A minibinder against a Bacillota lipoate--protein ligase

The target is a lipoate--protein ligase from Bacillota, possibly a single domain of the enzyme.

Target sequence: MTWEWNYGESLPFNFKNSKRFDGGKVEVLLNVKDGIVSGCKIFGDFLGVRDISYVEQLIKGKKYTQADIQDALGSVDIKTYFGNIGQDELVSCFFA

Starting binder, 64 residues: GKLKEYYKYKKLYKQMAKNMYRKYKELKKEAKNKQGKKKVKKFKKYMKKKLKKFKKKFIKFLKQ

Co-folded model of the target and the binder:
Amino acid sequence: MTWEWNYGESLPFNFKNSKRFDGGKVEVLLNVKDGIVSGCKIFGDFLGVRDISYVEQLIKGKKYTQADIQDALGSVDIKTYFGNIGQDELVSCFFA
Amino acid sequence: GKLKEYYKYKKLYKQMAKNMYRKYKELKKEAKNKQGKKKVKKFKKYMKKKLKKFKKKFIKFLKQ
């Protein structure tokens, strides 16, 4: 069991936002503790070909700033995970 | 070609279904009261409708 089971997926969330774009709806749940994203869940009906959990793990541990979230999302091929939803649209979902 | 598009649609359907089912599971886990249970029921209907609609588009594409 690596943890790991791990199971962090039941973390309490203190941020929730959702937006609808041409490419679909995106919902973001975060647990932000001491300025760091300690938990992240991303839901929606967007059309990607890879598991969204990889993006959720990328966001975990980042500083909750526009620069750090934007950099994390820019480190992957957004279209592979979110289809017709762009990086700027996605960043806007993390900040209300 | 058509074969390449078939595998693309199949992969998109699989991922969309997985993502929506994850949300359904979370809503079920969090449903402690009447309002939460109503959200679960509403989302289940939405999920079924969305997946059926995508499948119809895929079948239509295959018939071209």
């Amino acid at each position: 069991m690596t943890w790991e089971w791990n199971y962090g997926e039941s973390l309490p969330f203190n941020f929730k936002n959702s937006k609808r774009f041409d490419g679909g709806k995106v919902e973001v749940l975060l647990n932000v503790k001491d300025g760091i994203v300690s938990g992240c869940k991303i839901f929606g009906d967007f059309l990607g070909v890879r598991d969204i959990s990889y993006v959720e793990q990328l966001i975990k541990g980042k500083k909750y700033t526009q620069a750090d979230i934007q950099d994390a999302l820019g480190s992957v091929d957004i279209k592979t995970y979110f289809g017709n939803i762009g990086q700027d649209e996605l960043v806007s979902c993390f900040f209300a | 070609g058509k074969l390449k598009e078939y595998y693309k649609y199949k992969k998109l359907y699989k991922q969309m279904a997985k993502n929506m089912y994850r949300k359904y599971k979370e809503l079920k886990k969090e449903a402690k009261n009447k309002q939460g249970k109503k959200k679960v029921k509403k989302f289940k209907k939405y999920m079924k409708k969305k997946l059926k609609k995508f499948k119809k588009k895929f079948i239509k594409f295959l018939k071209q």

The site on the target runs from a strand bearing Lys41, Ile42, Phe43 and Gly44 into a loop from Asp45 to Asp51, which includes the hydrophobic Leu47 and Val49. The target's Glu27 and Glu56 add negative charge nearby. The binder lays its first helix along this stretch, while its second helix reaches target Asp45 and Leu47. All structures and binding outcomes here are computed, and none has been measured. Each mutant is made from and compared with the best design so far, called the parent.

The arginine 22 to leucine mutant is predicted to perform worse against the target than the parent. Binder Arg22, on the first helix, forms a salt bridge with target Glu56, hydrogen bonds to the Ile42 backbone and rests on Phe43. Leucine can make neither polar contact, and the mutant cannot be placed reliably. Those contacts seem to outweigh arginine's closeness to the positive target Lys41, and Arg22 stays.

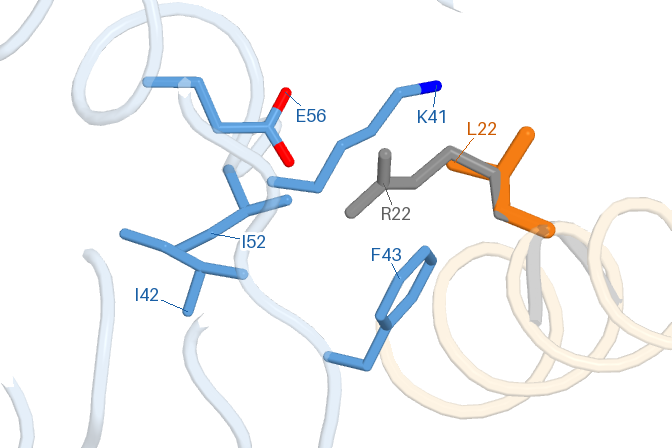
Arginine 22 to leucine, overlaid on the parent's pose, with the old side chain gray, the new one orange and target residues including Ile42, Phe43 and Glu56 blue. Only one of the repeated predictions is pictured each time, with dashes for its possible hydrogen bonds; the description keeps to bonds found in a majority of the models.

With glutamate 26 to glutamine, modelled engagement of the target strengthens. Binder Glu26, a turn beyond Arg22, lies against target Phe43, and Gln26 keeps that contact while also reaching Leu29. A neutral amide probably suits this hydrophobic patch better than a carboxylate does. This mutant becomes the parent.

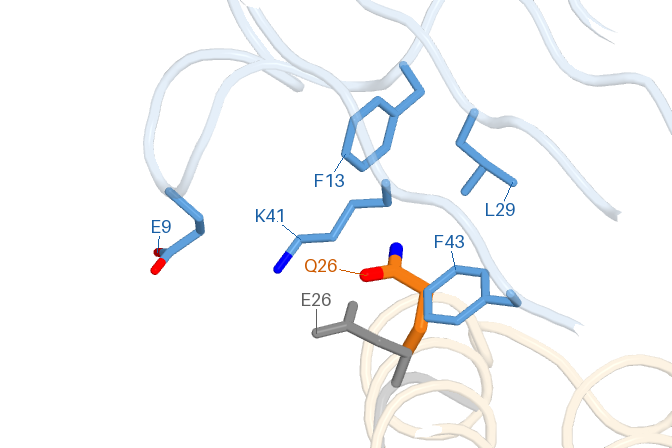
Glutamate 26 to glutamine, with target Leu29 and Phe43.

For tyrosine 46 to lysine, predicted binding moves in neither direction. Binder Tyr46, on the second helix, hydrogen bonds to target Asp45, whereas lysine finds no lasting partner. That bond therefore looks dispensable, but with nothing gained the parent keeps its tyrosine.

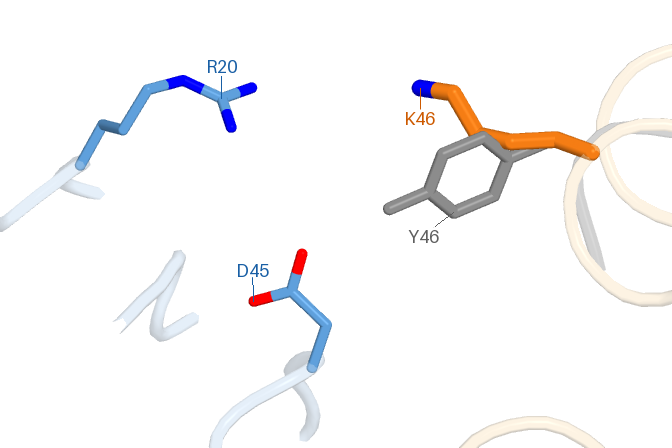
Tyrosine 46 to lysine, with target Arg20 and Asp45.

Lysine 18 to histidine is worth a look because it leaves computed binding about where it was. The salt bridge from binder Lys18, on the first helix, to target Asp51 gives way to a glancing touch. The ion pair may contribute little, as is common where water competes for the charges. Lys18 is retained.

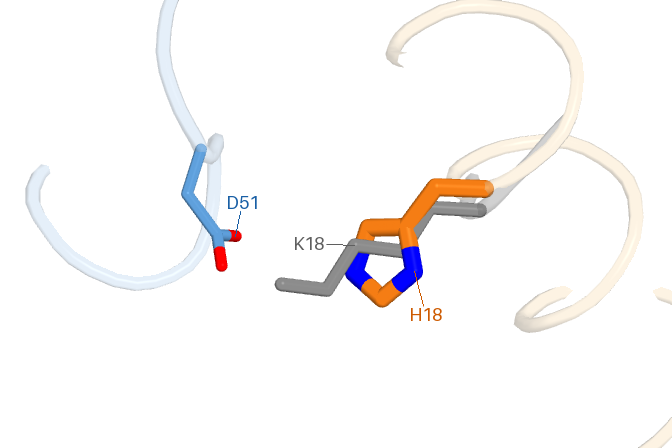
Lysine 18 to histidine, with target Asp51.

After lysine 18 to valine together with asparagine 19 to glutamate, predicted affinity stands far below the parent's. In the parent, Lys18 pairs with target Asp51, and its neighbor Asn19 sits against target Phe43 and hydrogen bonds to the Gly44 backbone. The mutant has no dependable binding mode. Glutamate cannot donate a hydrogen bond as the amide can, and valine favors helices poorly, so either could be responsible. Both are dropped.

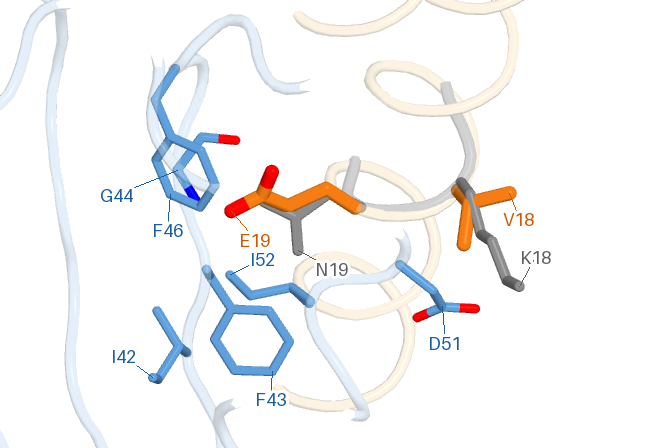
Lysine 18 to valine and asparagine 19 to glutamate, overlaid on the parent's pose, with target Phe43, Gly44 and Asp51.

The glutamine 26 to valine form is expected to do worse against the target than the parent. Binder Gln26 lies across target Leu29 and Phe43, and with valine the binder's placement becomes uncertain. Hydrophobicity alone is apparently not enough here. Valine may be too short, or its branching may strain the helix, and Gln26 remains.

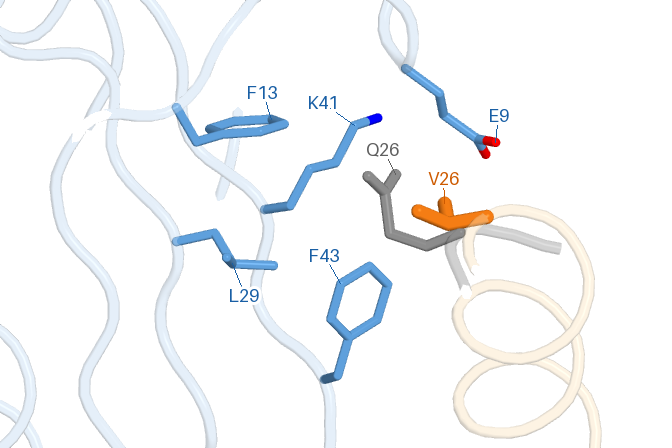
Glutamine 26 to valine, with target Leu29 and Phe43.

With glutamate 30 to lysine, modelled engagement falls sharply. Binder Glu30, late in the first helix, only grazes target Lys16 and Leu29, and the mutant yields no trustworthy complex, so the contacts do not explain so large a loss. One possibility is that reversing the charge on an already lysine-rich binder brings repulsion from target Lys16. Glu30 is kept.

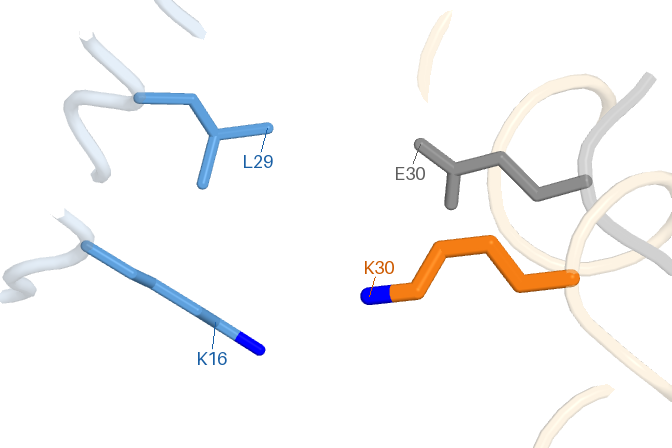
Glutamate 30 to lysine, with target Lys16 and Leu29.

For glutamine 15 to arginine with tyrosine 46 to leucine, the direction of predicted binding is downward. Binder Gln15, on the first helix, lies along target Gly48, Val49 and Arg50 and hydrogen bonds to the Asp51 backbone, while binder Tyr46 bonds to target Asp45. Where the mutant sits is unclear. Since position 46 tolerates lysine, suspicion falls on the bulky, positive arginine beside target Arg50, though neither mutation is tested alone. The parent is unchanged.

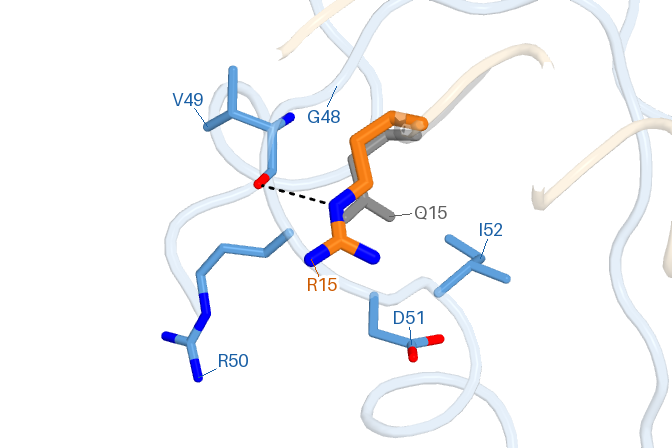
Glutamine 15 to arginine, with target Gly48, Val49, Arg50 and Asp51.

Leucine 12 to glutamine deserves attention because it improves computed binding. Binder Leu12, on the first helix, contacts target Leu47, Gly48 and Val49. Gln12 still leans on Leu47 and adds a hydrogen bond to its backbone, which suggests that this loop rewards a polar partner for its main chain. The gain comes even though binder Gln26 loses touch with target Leu29. This mutant becomes the parent.

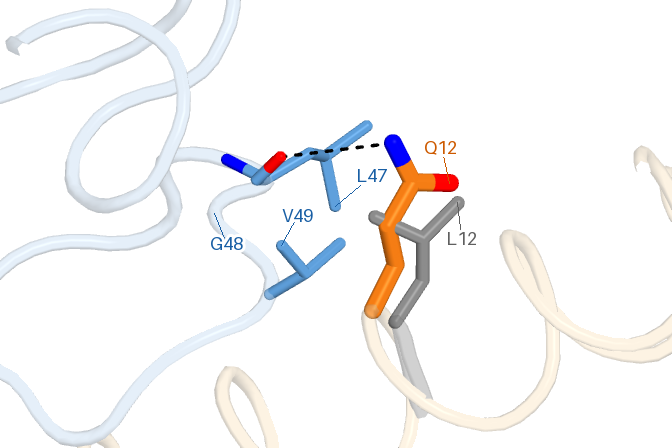
Leucine 12 to glutamine, with target Leu47, Gly48 and Val49.

After lysine 11 to leucine, predicted affinity is about level with the parent's. Either side chain at this first-helix position rests on target Val49, so the hydrocarbon part of lysine seems to serve as well as leucine. The mutant does not replace the parent.

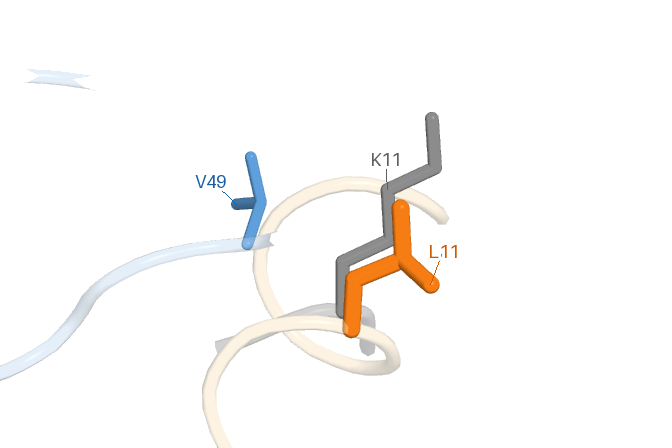
Lysine 11 to leucine, with target Val49.

The mutant combining lysine 8 to glutamine and glutamine 15 to aspartate is predicted to perform far worse than the parent. Binder position 8 only brushes target Val49, before and after. Asp15 stays against target Val49 and Arg50, but the backbone hydrogen bond moves from Asp51 to Arg50, and binder Lys39 now comes near the like-charged target Lys16. A carboxylate close to the loop's carbonyls and Asp51 is a plausible cause, although the pairing leaves this unproven. Neither mutation is kept.

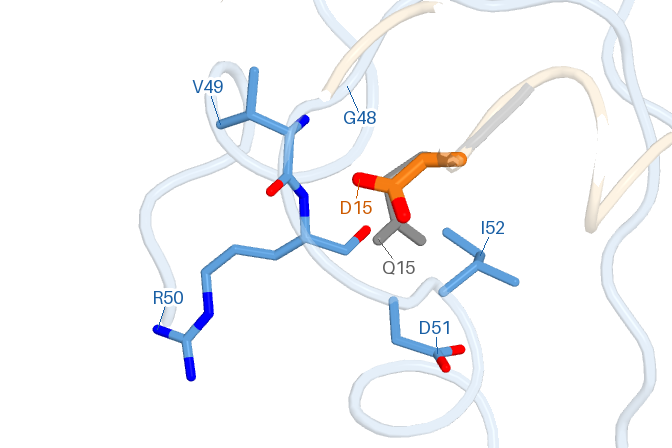
Glutamine 15 to aspartate, with target Val49, Arg50 and Asp51.

With glutamine 26 to proline and tyrosine 46 to arginine, modelled engagement weakens. The binder shifts, so that its Pro26 meets target Tyr7 instead of Phe43, its Lys23 also reaches Tyr7, and its Leu27 and Glu30 settle on target Trp5. Binder Arg46 does not keep the bond to target Asp45. Proline may distort the first helix, and the new contacts apparently fail to compensate. Both mutations are discarded.

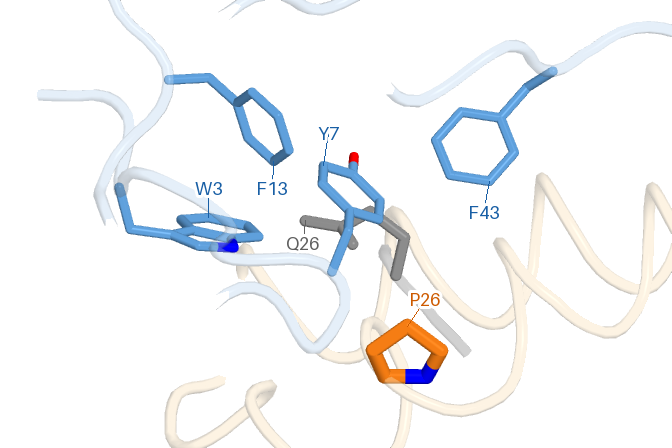
Glutamine 26 to proline, with target Trp3, Tyr7, Phe13 and Phe43.

For lysine 11 to leucine with glutamine 15 to asparagine, predicted binding moves upward. Binder Leu11 rests on target Val49 as lysine does. Asn15 keeps the contact with target Arg50 and the hydrogen bond to the Asp51 backbone, and it also bonds to the Val49 backbone. Because Leu11 alone is neutral in the same parent, the gain probably comes from the shorter amide fitting the loop, perhaps with help from the leucine. Both mutations pass into the new parent.

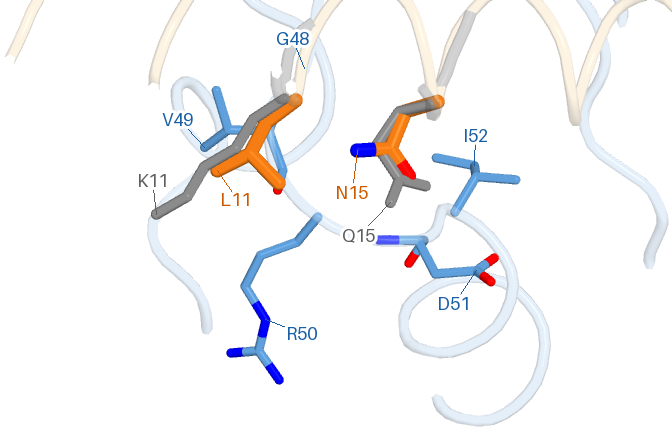
Lysine 11 to leucine and glutamine 15 to asparagine, with target Val49, Arg50 and Asp51.

Methionine 16 to isoleucine merits a look because it impairs computed binding. Both side chains reach from the first helix to target Asp45 and Leu47, but the neighboring binder Asn15 trades its bond to the target's Asp51 backbone for one to Gly48. Branched isoleucine may seat the helix differently against the loop than flexible methionine does. Met16 stays.

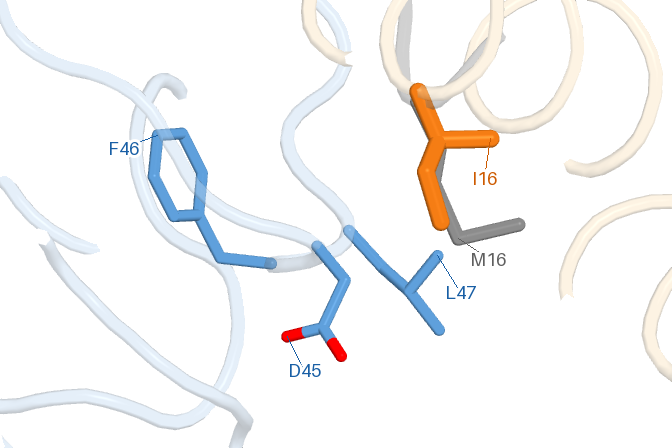
Methionine 16 to isoleucine, with target Asp45, Phe46 and Leu47.

After leucine 11 to methionine and arginine 22 to phenylalanine, expected affinity lies far below the parent's. Binder Met11 preserves the contact with target Val49. Phe22 loses the bonds to target Glu56 and Ile42 and hardly reaches Phe43. Nearby hydrogen bonds to the target's backbone also rearrange, with binder Asn15 leaving Asp51 for Gly48 and Arg50, and binder Asn19 picking up Ile42. Losing arginine is the likelier cause, in line with the leucine mutant at position 22, though it is not isolated here. The parent stands.

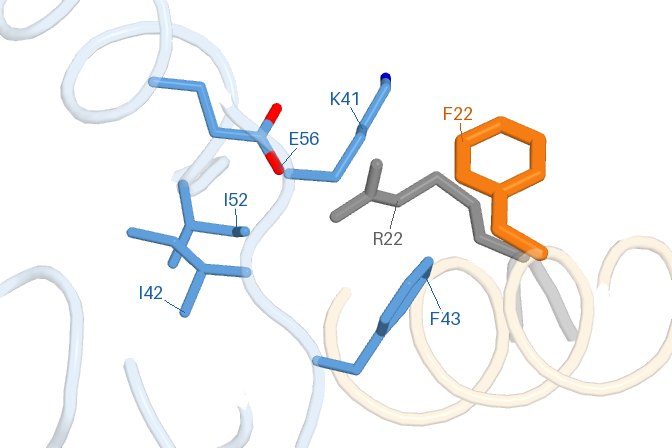
Arginine 22 to phenylalanine, with target Ile42, Phe43 and Glu56.

The form carrying tyrosine 9 to methionine and lysine 55 to leucine is predicted to perform better than the parent. These positions, on the binder's first and second helices respectively, make no sustained contact with the target before or after, and binder Asn19 loses its bond to the target's Gly44 backbone. The contacts do not account for the gain, which might reflect the stability of the binder's own helices. Both mutations are carried forward.

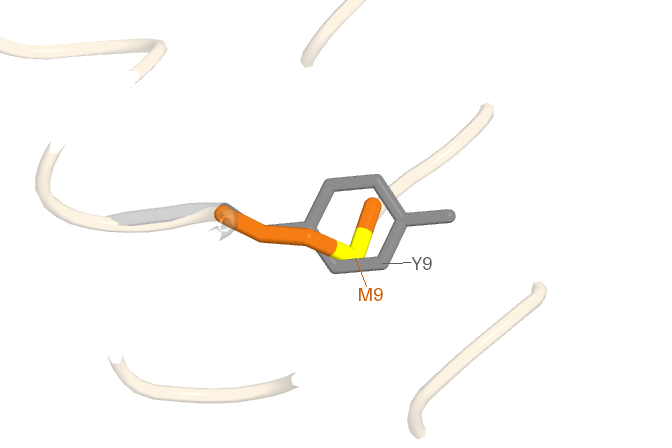
Tyrosine 9 to methionine, with no target residue near enough to be drawn.

This last mutant is the best design overall and is predicted to bind far better than the starting one. It differs from the start by Met9, Leu11, Gln12, Asn15, Gln26 and Leu55.

Final binder: GKLKEYYKMKLQYKNMAKNMYRKYKQLKKEAKNKQGKKKVKKFKKYMKKKLKKFLKKFIKFLKQ

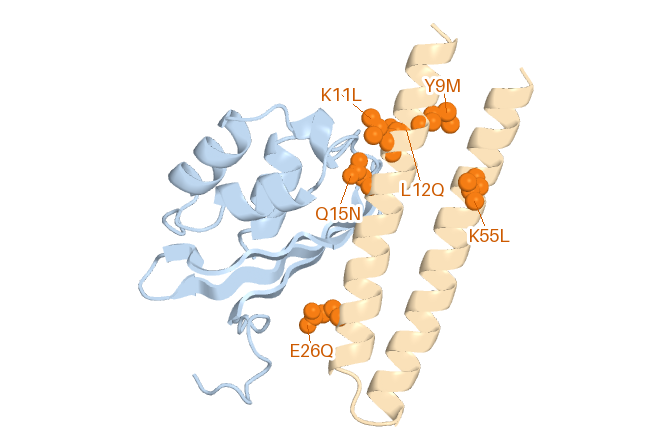
The final complex, with the target pale blue, the binder pale orange and side chains that differ from the start as orange spheres.

The predictions favor a helix that offers hydrogen bonds to the target's backbone while covering Phe43, Leu47 and Val49. Along the target's loop they prefer neutral amides, with glutamine at binder position 12 and asparagine at 15, next to a flexible methionine at 16. Along the strand they favor arginine at binder position 22, reaching target Ile42 and Glu56. Glutamine is the best residue tried at binder position 26, although it has no steady contact in the final complex, and binder Asn19 and Glu30 are worth preserving. The pairings of binder Lys23, Lys50 and Phe54 with target Glu27, Asp45 and Leu47, respectively, appear at both start and finish but are untested.

Binder positions 11, 18 and 46 each tolerate a substitution, and changes away from the interface may also help. The predictions argue against hydrophobic replacements for Arg22, isoleucine at 16, valine at 26 and lysine at 30. On the weaker evidence of paired mutations, they also discourage either charge at 15, glutamate at 19 and proline at 26.